Mutating a helical minibinder against eIF5A

The starting design was a 63-residue minibinder against eukaryotic translation initiation factor 5A (eIF5A) from Plasmodiophoridae. Nothing was measured at the bench: all structures and effects on binding are model predictions.

Target sequence: MADESSENASKMTPIKAGSLKKGGYLQIKGHPCKIMSMSTSKTGKHGHAKMNIVGVDVLTSKKYEDMTPTSHTVMVPIVTKTEFQVIDIADGYVHIMDEDGTPIEDVKLPEDELGTQIQEAFEAGDKDVLVTVLQAPEGEDANQANWVRMIVSFKTVGQ

Starting binder: DINDERIISQFIRFFDYFVRYRARRRRRRRRGNRRYDRRREAERREKILRRIFRIMRRLLQQQ

The binder laid two helices across a site made largely of strands and loops. On helix 1, R6, Q10 and R13 met the target stretch from D100 to T102, Y17 rested among target I87, H95, P103 and E105, and R20, R24 and R28 formed salt bridges with target E105 or D91. On helix 2, I48, I52 and I55 covered target Q85, I87, D88 and M97, while R44, R51, R54 and R58 supplied polar contacts. Throughout, residues numbered above 63 belong to the target. Each mutant was built on and compared with the current lead, initially this design.

R6Y was disfavored by the calculation. R6 had formed a salt bridge with target D100, and the mutant could not be placed reliably on the target. A neutral tyrosine cannot replace that charge pairing, which may explain the drop.

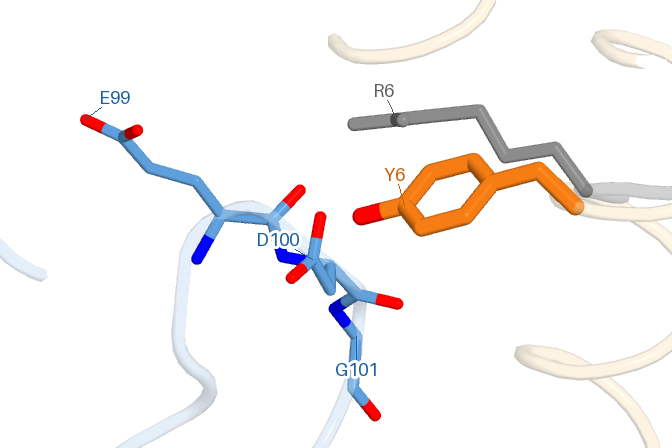
R6Y laid onto the earlier pose near target E99, D100 and G101, with the old side chain gray, the new one orange and target residues blue. Throughout, dashed lines are the polar contacts of just the one model drawn; the text follows the consensus of the predictions, so the two can differ.

Q10A ranked better and became the current lead. The glutamine had hydrogen-bonded to the backbone of target D100 and leaned on D100 and G101, which alanine only grazed. Binder R13, however, gained contact with G101 and a hydrogen bond to its backbone. A smaller side chain may have let helix 1 settle more comfortably against this turn.

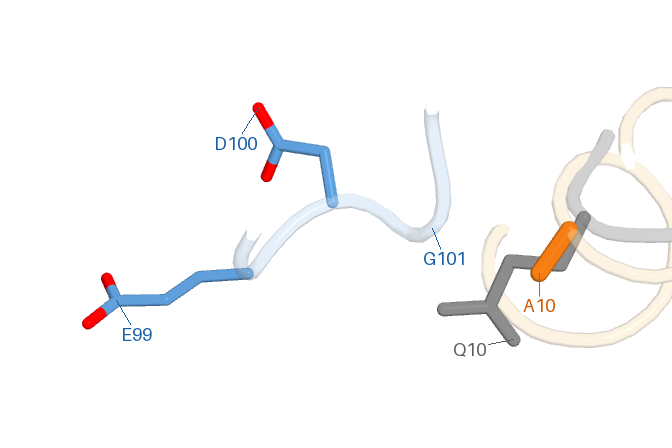
Q10A beside target E99, D100 and G101.

I52V left computed binding about level and was not kept. Valine sat against target I87 and M97, which the isoleucine had only brushed in the current lead. Binder A10 gained contact with G101 while R13 lost its hold there. Either branched hydrophobic residue seemed acceptable at position 52.

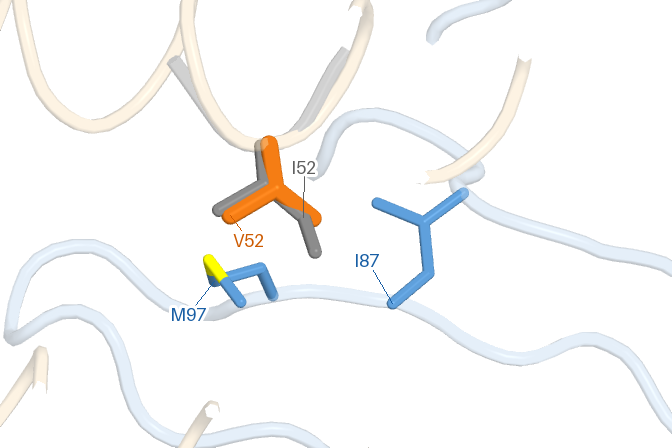
I52V with target I87 and M97.

With R13L+R44K, computed binding went down. Leucine still touched target G101 and T102 but lost P103 and the arginine's hydrogen bonds to T102 and the D100 and G101 backbone. On helix 2, K44 kept neither the salt bridge to target D88 nor the hydrogen bond to the I89 backbone. Both helices lost polar contacts, so the cost could not be assigned to either mutation.

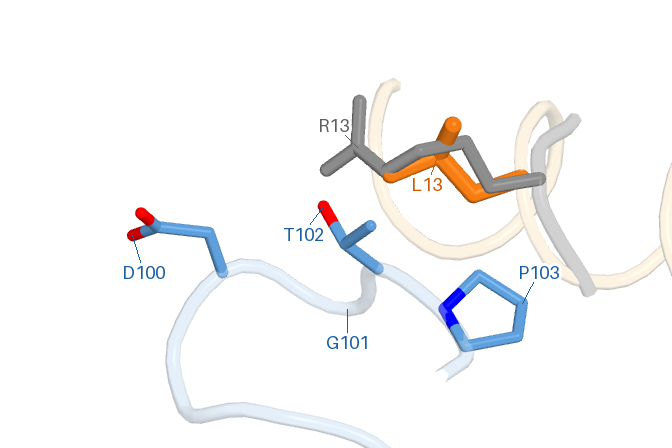
R13L against target D100, G101, T102 and P103.

R13L+Y17L ranked far worse, and the model found no dependable placement for it. Leucines could supply neither R13's hydrogen bonds nor the one from Y17 to target H95, and the ring that had spanned I87, H95, P103 and E105 was gone. Weakening neighboring turns of helix 1 together was probably too much.

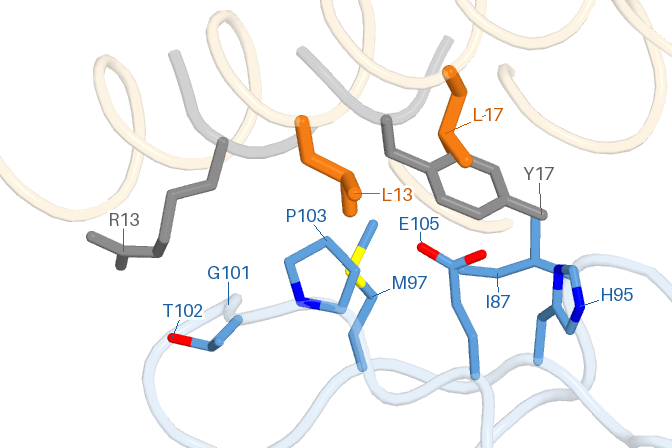
R13L+Y17L laid onto the earlier pose, near target I87, H95, T102, P103 and E105.

The calculation strongly disfavored R51F+R54L, whose binding mode was also uncertain. R51 had hydrogen-bonded to the backbone of target I87 while lying against I87 and F122, and R54 had paired with D128 and touched Q159. Hydrophobic side chains could reproduce neither polar interaction, though this mutant did not show which loss mattered more.

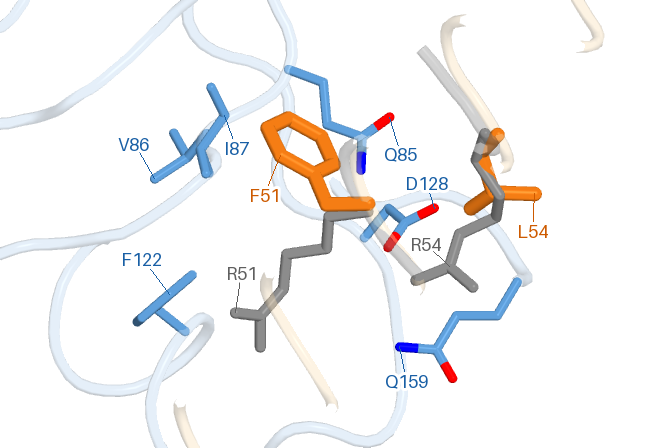
R51F+R54L laid onto the earlier pose, near target Q85, I87, F122, D128 and Q159.

F14H ranked about the same, and the current lead stood. F14, on helix 1, had touched target M97 and G101. Histidine contacted H95, M97 and P103 and hydrogen-bonded to H95 and the G101 backbone. Helix 2 picked up contacts too, but R13 lost packing against G101 and T102, and Y17 against I87. Gains and losses may have cancelled.

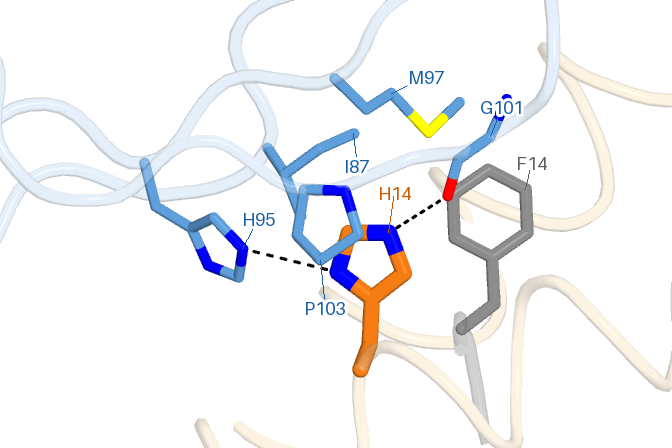
F14H among target I87, H95, M97, G101 and P103.

Y17A sent computed binding sharply down and left the complex without a reliable arrangement. A methyl group could not cover target I87, H95, P103 and E105 or hydrogen-bond to H95. As a single mutation, it pointed to the tyrosine as an anchor of helix 1.

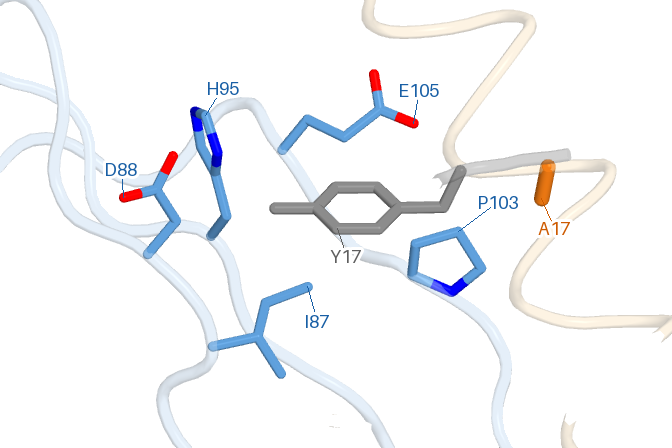
Y17A with target I87, D88, H95, P103 and E105.

F14W was favored by the calculation and was carried forward with Q10A. Tryptophan kept the contact with target M97, reached I87 and P103, and hydrogen-bonded to the G101 backbone. Binder I52 gained contact with I87, and M56 and L59 with M97, although R13 let go of G101 and Y17 of I87. Histidine had made the same backbone bond without benefit, so the larger nonpolar surface of the indole was the likelier advantage.

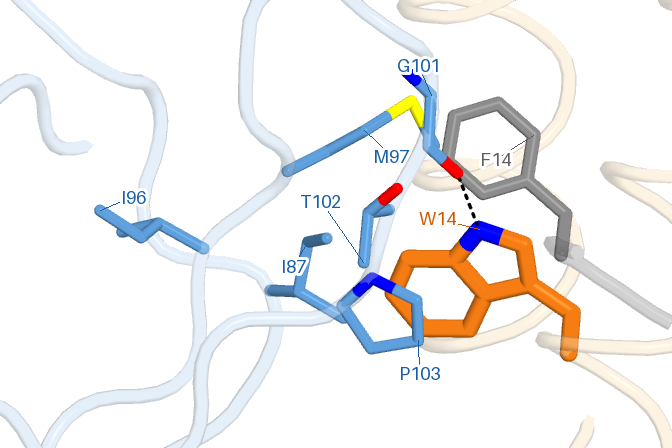
F14W among target I87, I96, M97, G101, T102 and P103.

Computed binding went up with I55A+R58W, and both mutations joined the current lead. A55 still touched target Q85 and M97 but no longer I87. W58 lost the arginine's hydrogen bond to Q85 and made no lasting contact of its own. Elsewhere, A10 gained G101 and W14 gained I96 and T102, while R44 lost its bond to the I89 backbone and I52 its contact with M97. The binder may have reseated in favor of helix 1, but neither mutation could be credited alone.

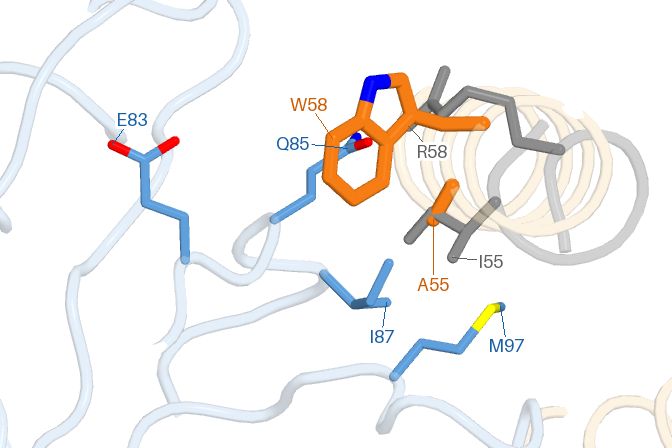
I55A+R58W near target E83, Q85, I87 and M97.

E5R made no real difference to the ranking and was dropped. Neither residue engaged the target steadily, so this spot early in helix 1 appeared to tolerate a charge reversal.

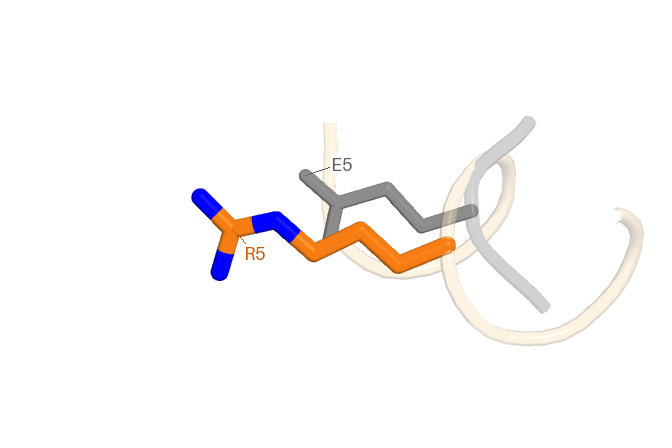
E5R, with no target residue close enough to draw.

E41N ranked worse. Neither glutamate nor asparagine at this helix 2 position had a lasting target contact, so the contacts did not explain the result. Asparagine's lower helix propensity was one possible cause.

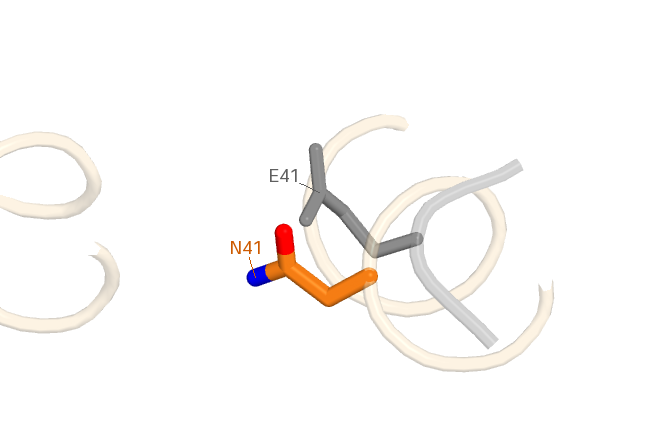
E41N, with no target residue near enough to show.

Y17L+L59I was disfavored by the calculation. L17 retained target H95 and P103 but lost I87, E105 and the hydrogen bond to H95, while I59 touched M97 and E99 just as leucine had. Binder W14 and Y21 gained contact with H95, and Y21 with A90, but R13 lost P103 and W14 lost T102. Given the Y17A result, the missing tyrosine was the likelier cause, although L59I was never tested alone.

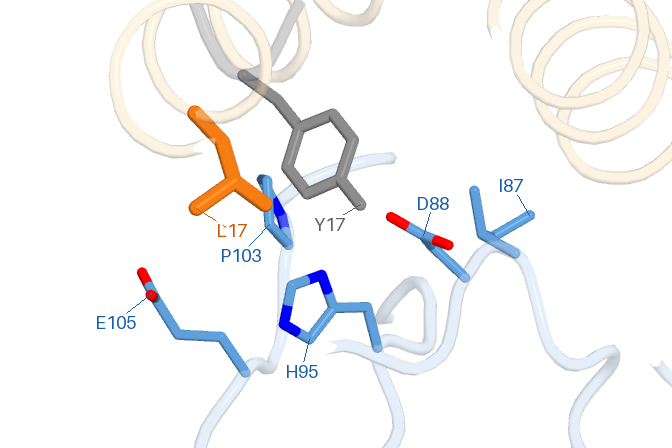
Y17L with target I87, D88, H95, P103 and E105.

For R54I, computed binding was essentially unchanged, and the mutation was not retained. Isoleucine only skimmed target Q85 and D128, giving up the arginine's salt bridge with D128 and contact with Q159. Binder R50 took over both, which probably masked the loss. This also hinted that R51F had been the more damaging part of R51F+R54L.

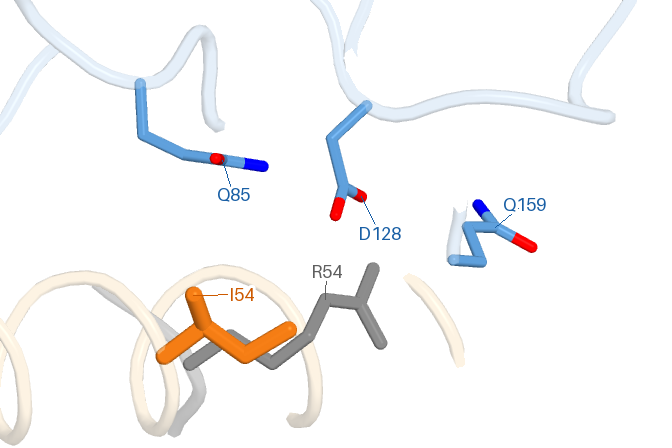
R54I near target Q85, D128 and Q159.

R13K+Y21L lowered computed binding. Lysine kept the hydrogen bond to target T102 and lay against T102 and P103, but missed the D100 backbone. Position 21 made only glancing contact with D88 as either residue. Arginine's branched tip may bridge D100 and T102 better than a single amine, though a cost from Y21L could not be excluded.

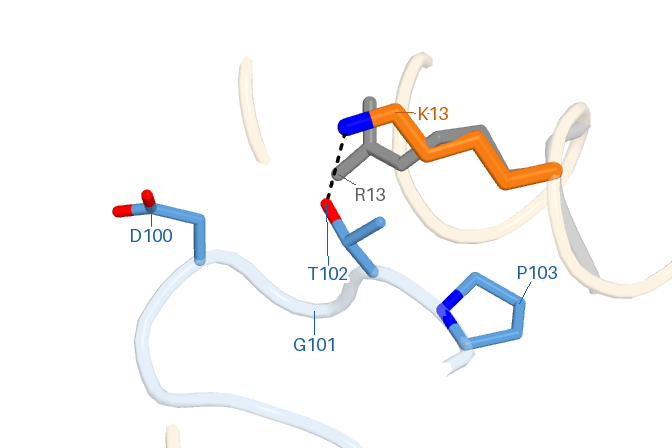
R13K against target D100, G101, T102 and P103.

R51M ranked far worse, with no trustworthy placement on the target. In the current lead, R51 hydrogen-bonded to the I87 backbone, lay along I87 and F122, and used its own backbone to bond to Q85. Methionine offers a long, flexible chain but no side-chain hydrogen-bond donor, suggesting that nonpolar contact was not enough here.

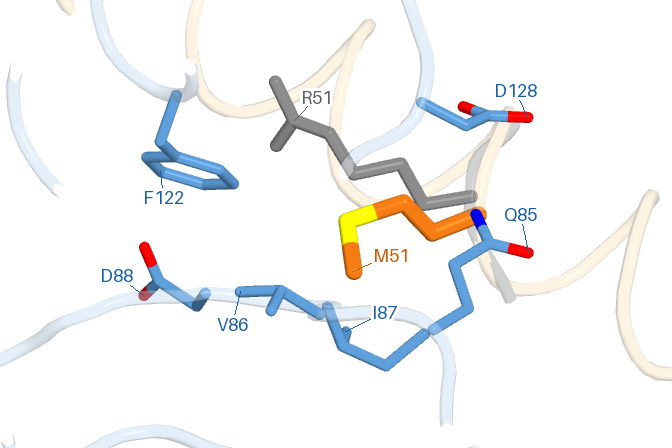
R51M laid onto the earlier pose, near target Q85, I87, F122 and D128.

R51K, too, was strongly disfavored by the calculation. Lysine preserved the positive charge and the contacts with target I87 and F122, yet the hydrogen bonds to Q85 and the I87 backbone disappeared. Together with the methionine result, this suggested that the site needed the reach and hydrogen-bonding geometry of arginine's guanidinium group.

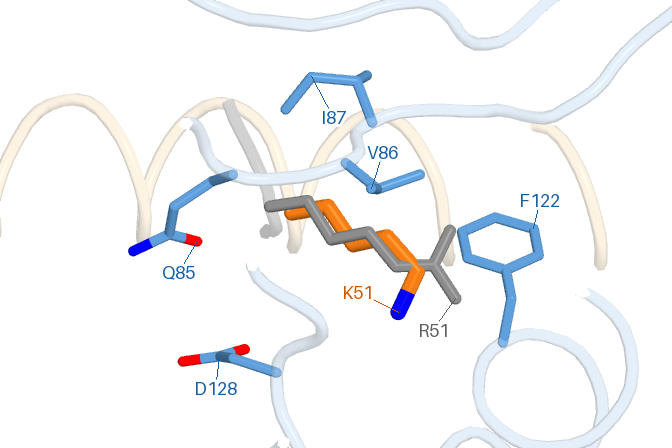
R51K with target Q85, V86, I87, F122 and D128.

Computed binding fell steeply with I48P, and the model could not settle on a binding mode. I48 had rested on target I87 and D88. Proline removed that side chain and, lacking a backbone NH, probably distorted helix 2 about a turn away from R51.

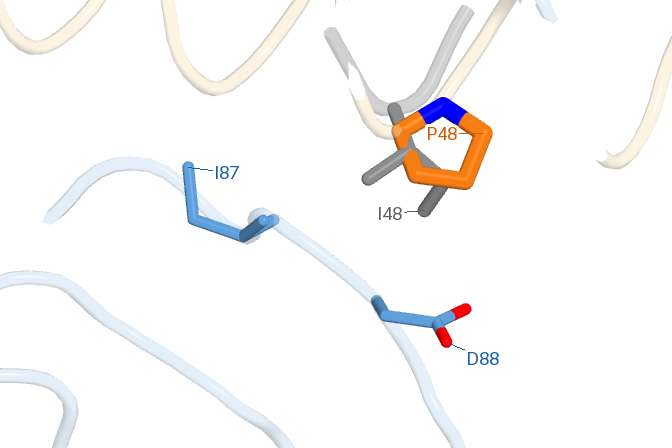
I48P beside target I87 and D88.

D1S+D4E ranked level with the current lead and was not adopted. Neither position, in the N-terminal loop or at the start of helix 1, held a target contact before or after, consistent with the lack of effect.

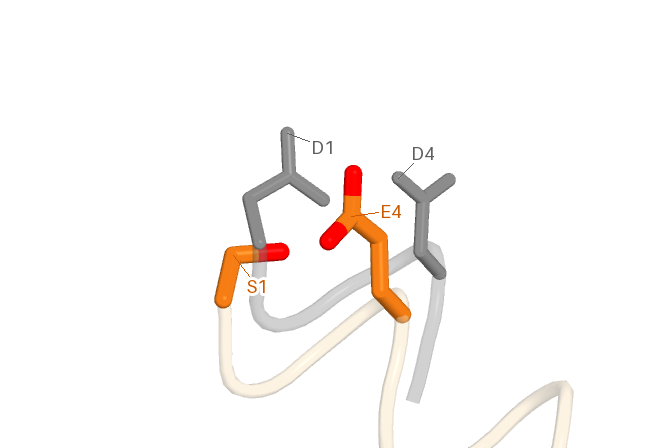
D1S+D4E, with no target residue close enough to draw.

The best design overall carried Q10A+F14W+I55A+R58W. It ranked far better than the start, and its interface was predicted with confidence.

Final binder: DINDERIISAFIRWFDYFVRYRARRRRRRRRGNRRYDRRREAERREKILRRIFRAMRWLLQQQ

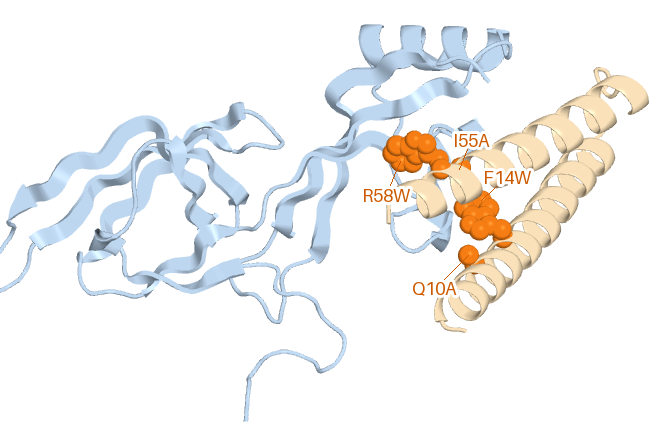
The final complex, with the target pale blue, the binder pale orange and side chains that differ from the start as orange spheres.

The predictions favored a binder that covered target I87, H95, M97 and P103 with large aromatic residues: tryptophan at position 14 and tyrosine at 17, each adding a hydrogen bond to its packing. They favored arginine at 51, bonded to the I87 backbone beside F122, and, on less isolated evidence, arginine at 13, bridging D100 and T102. Alanine suited position 10 next to G101, while alanine at 55 was supported only together with W58. Nonpolar residues at 48, 52, 56 and 59 completed the cover of I87 and M97, with valine also tolerated at 52.

Around this core, the modelled interface paired arginines with target acids: R20 and R24 with E105, R44 with D88, and R54 with D128, where R50 could stand in. The predictions argued against replacing R51, even with lysine, shrinking Y17 or putting proline at 48. R6Y and E41N were also disfavored, although neither position made a steady contact in the final complex, whereas the changes tried at 1, 4 and 5 had little computed effect.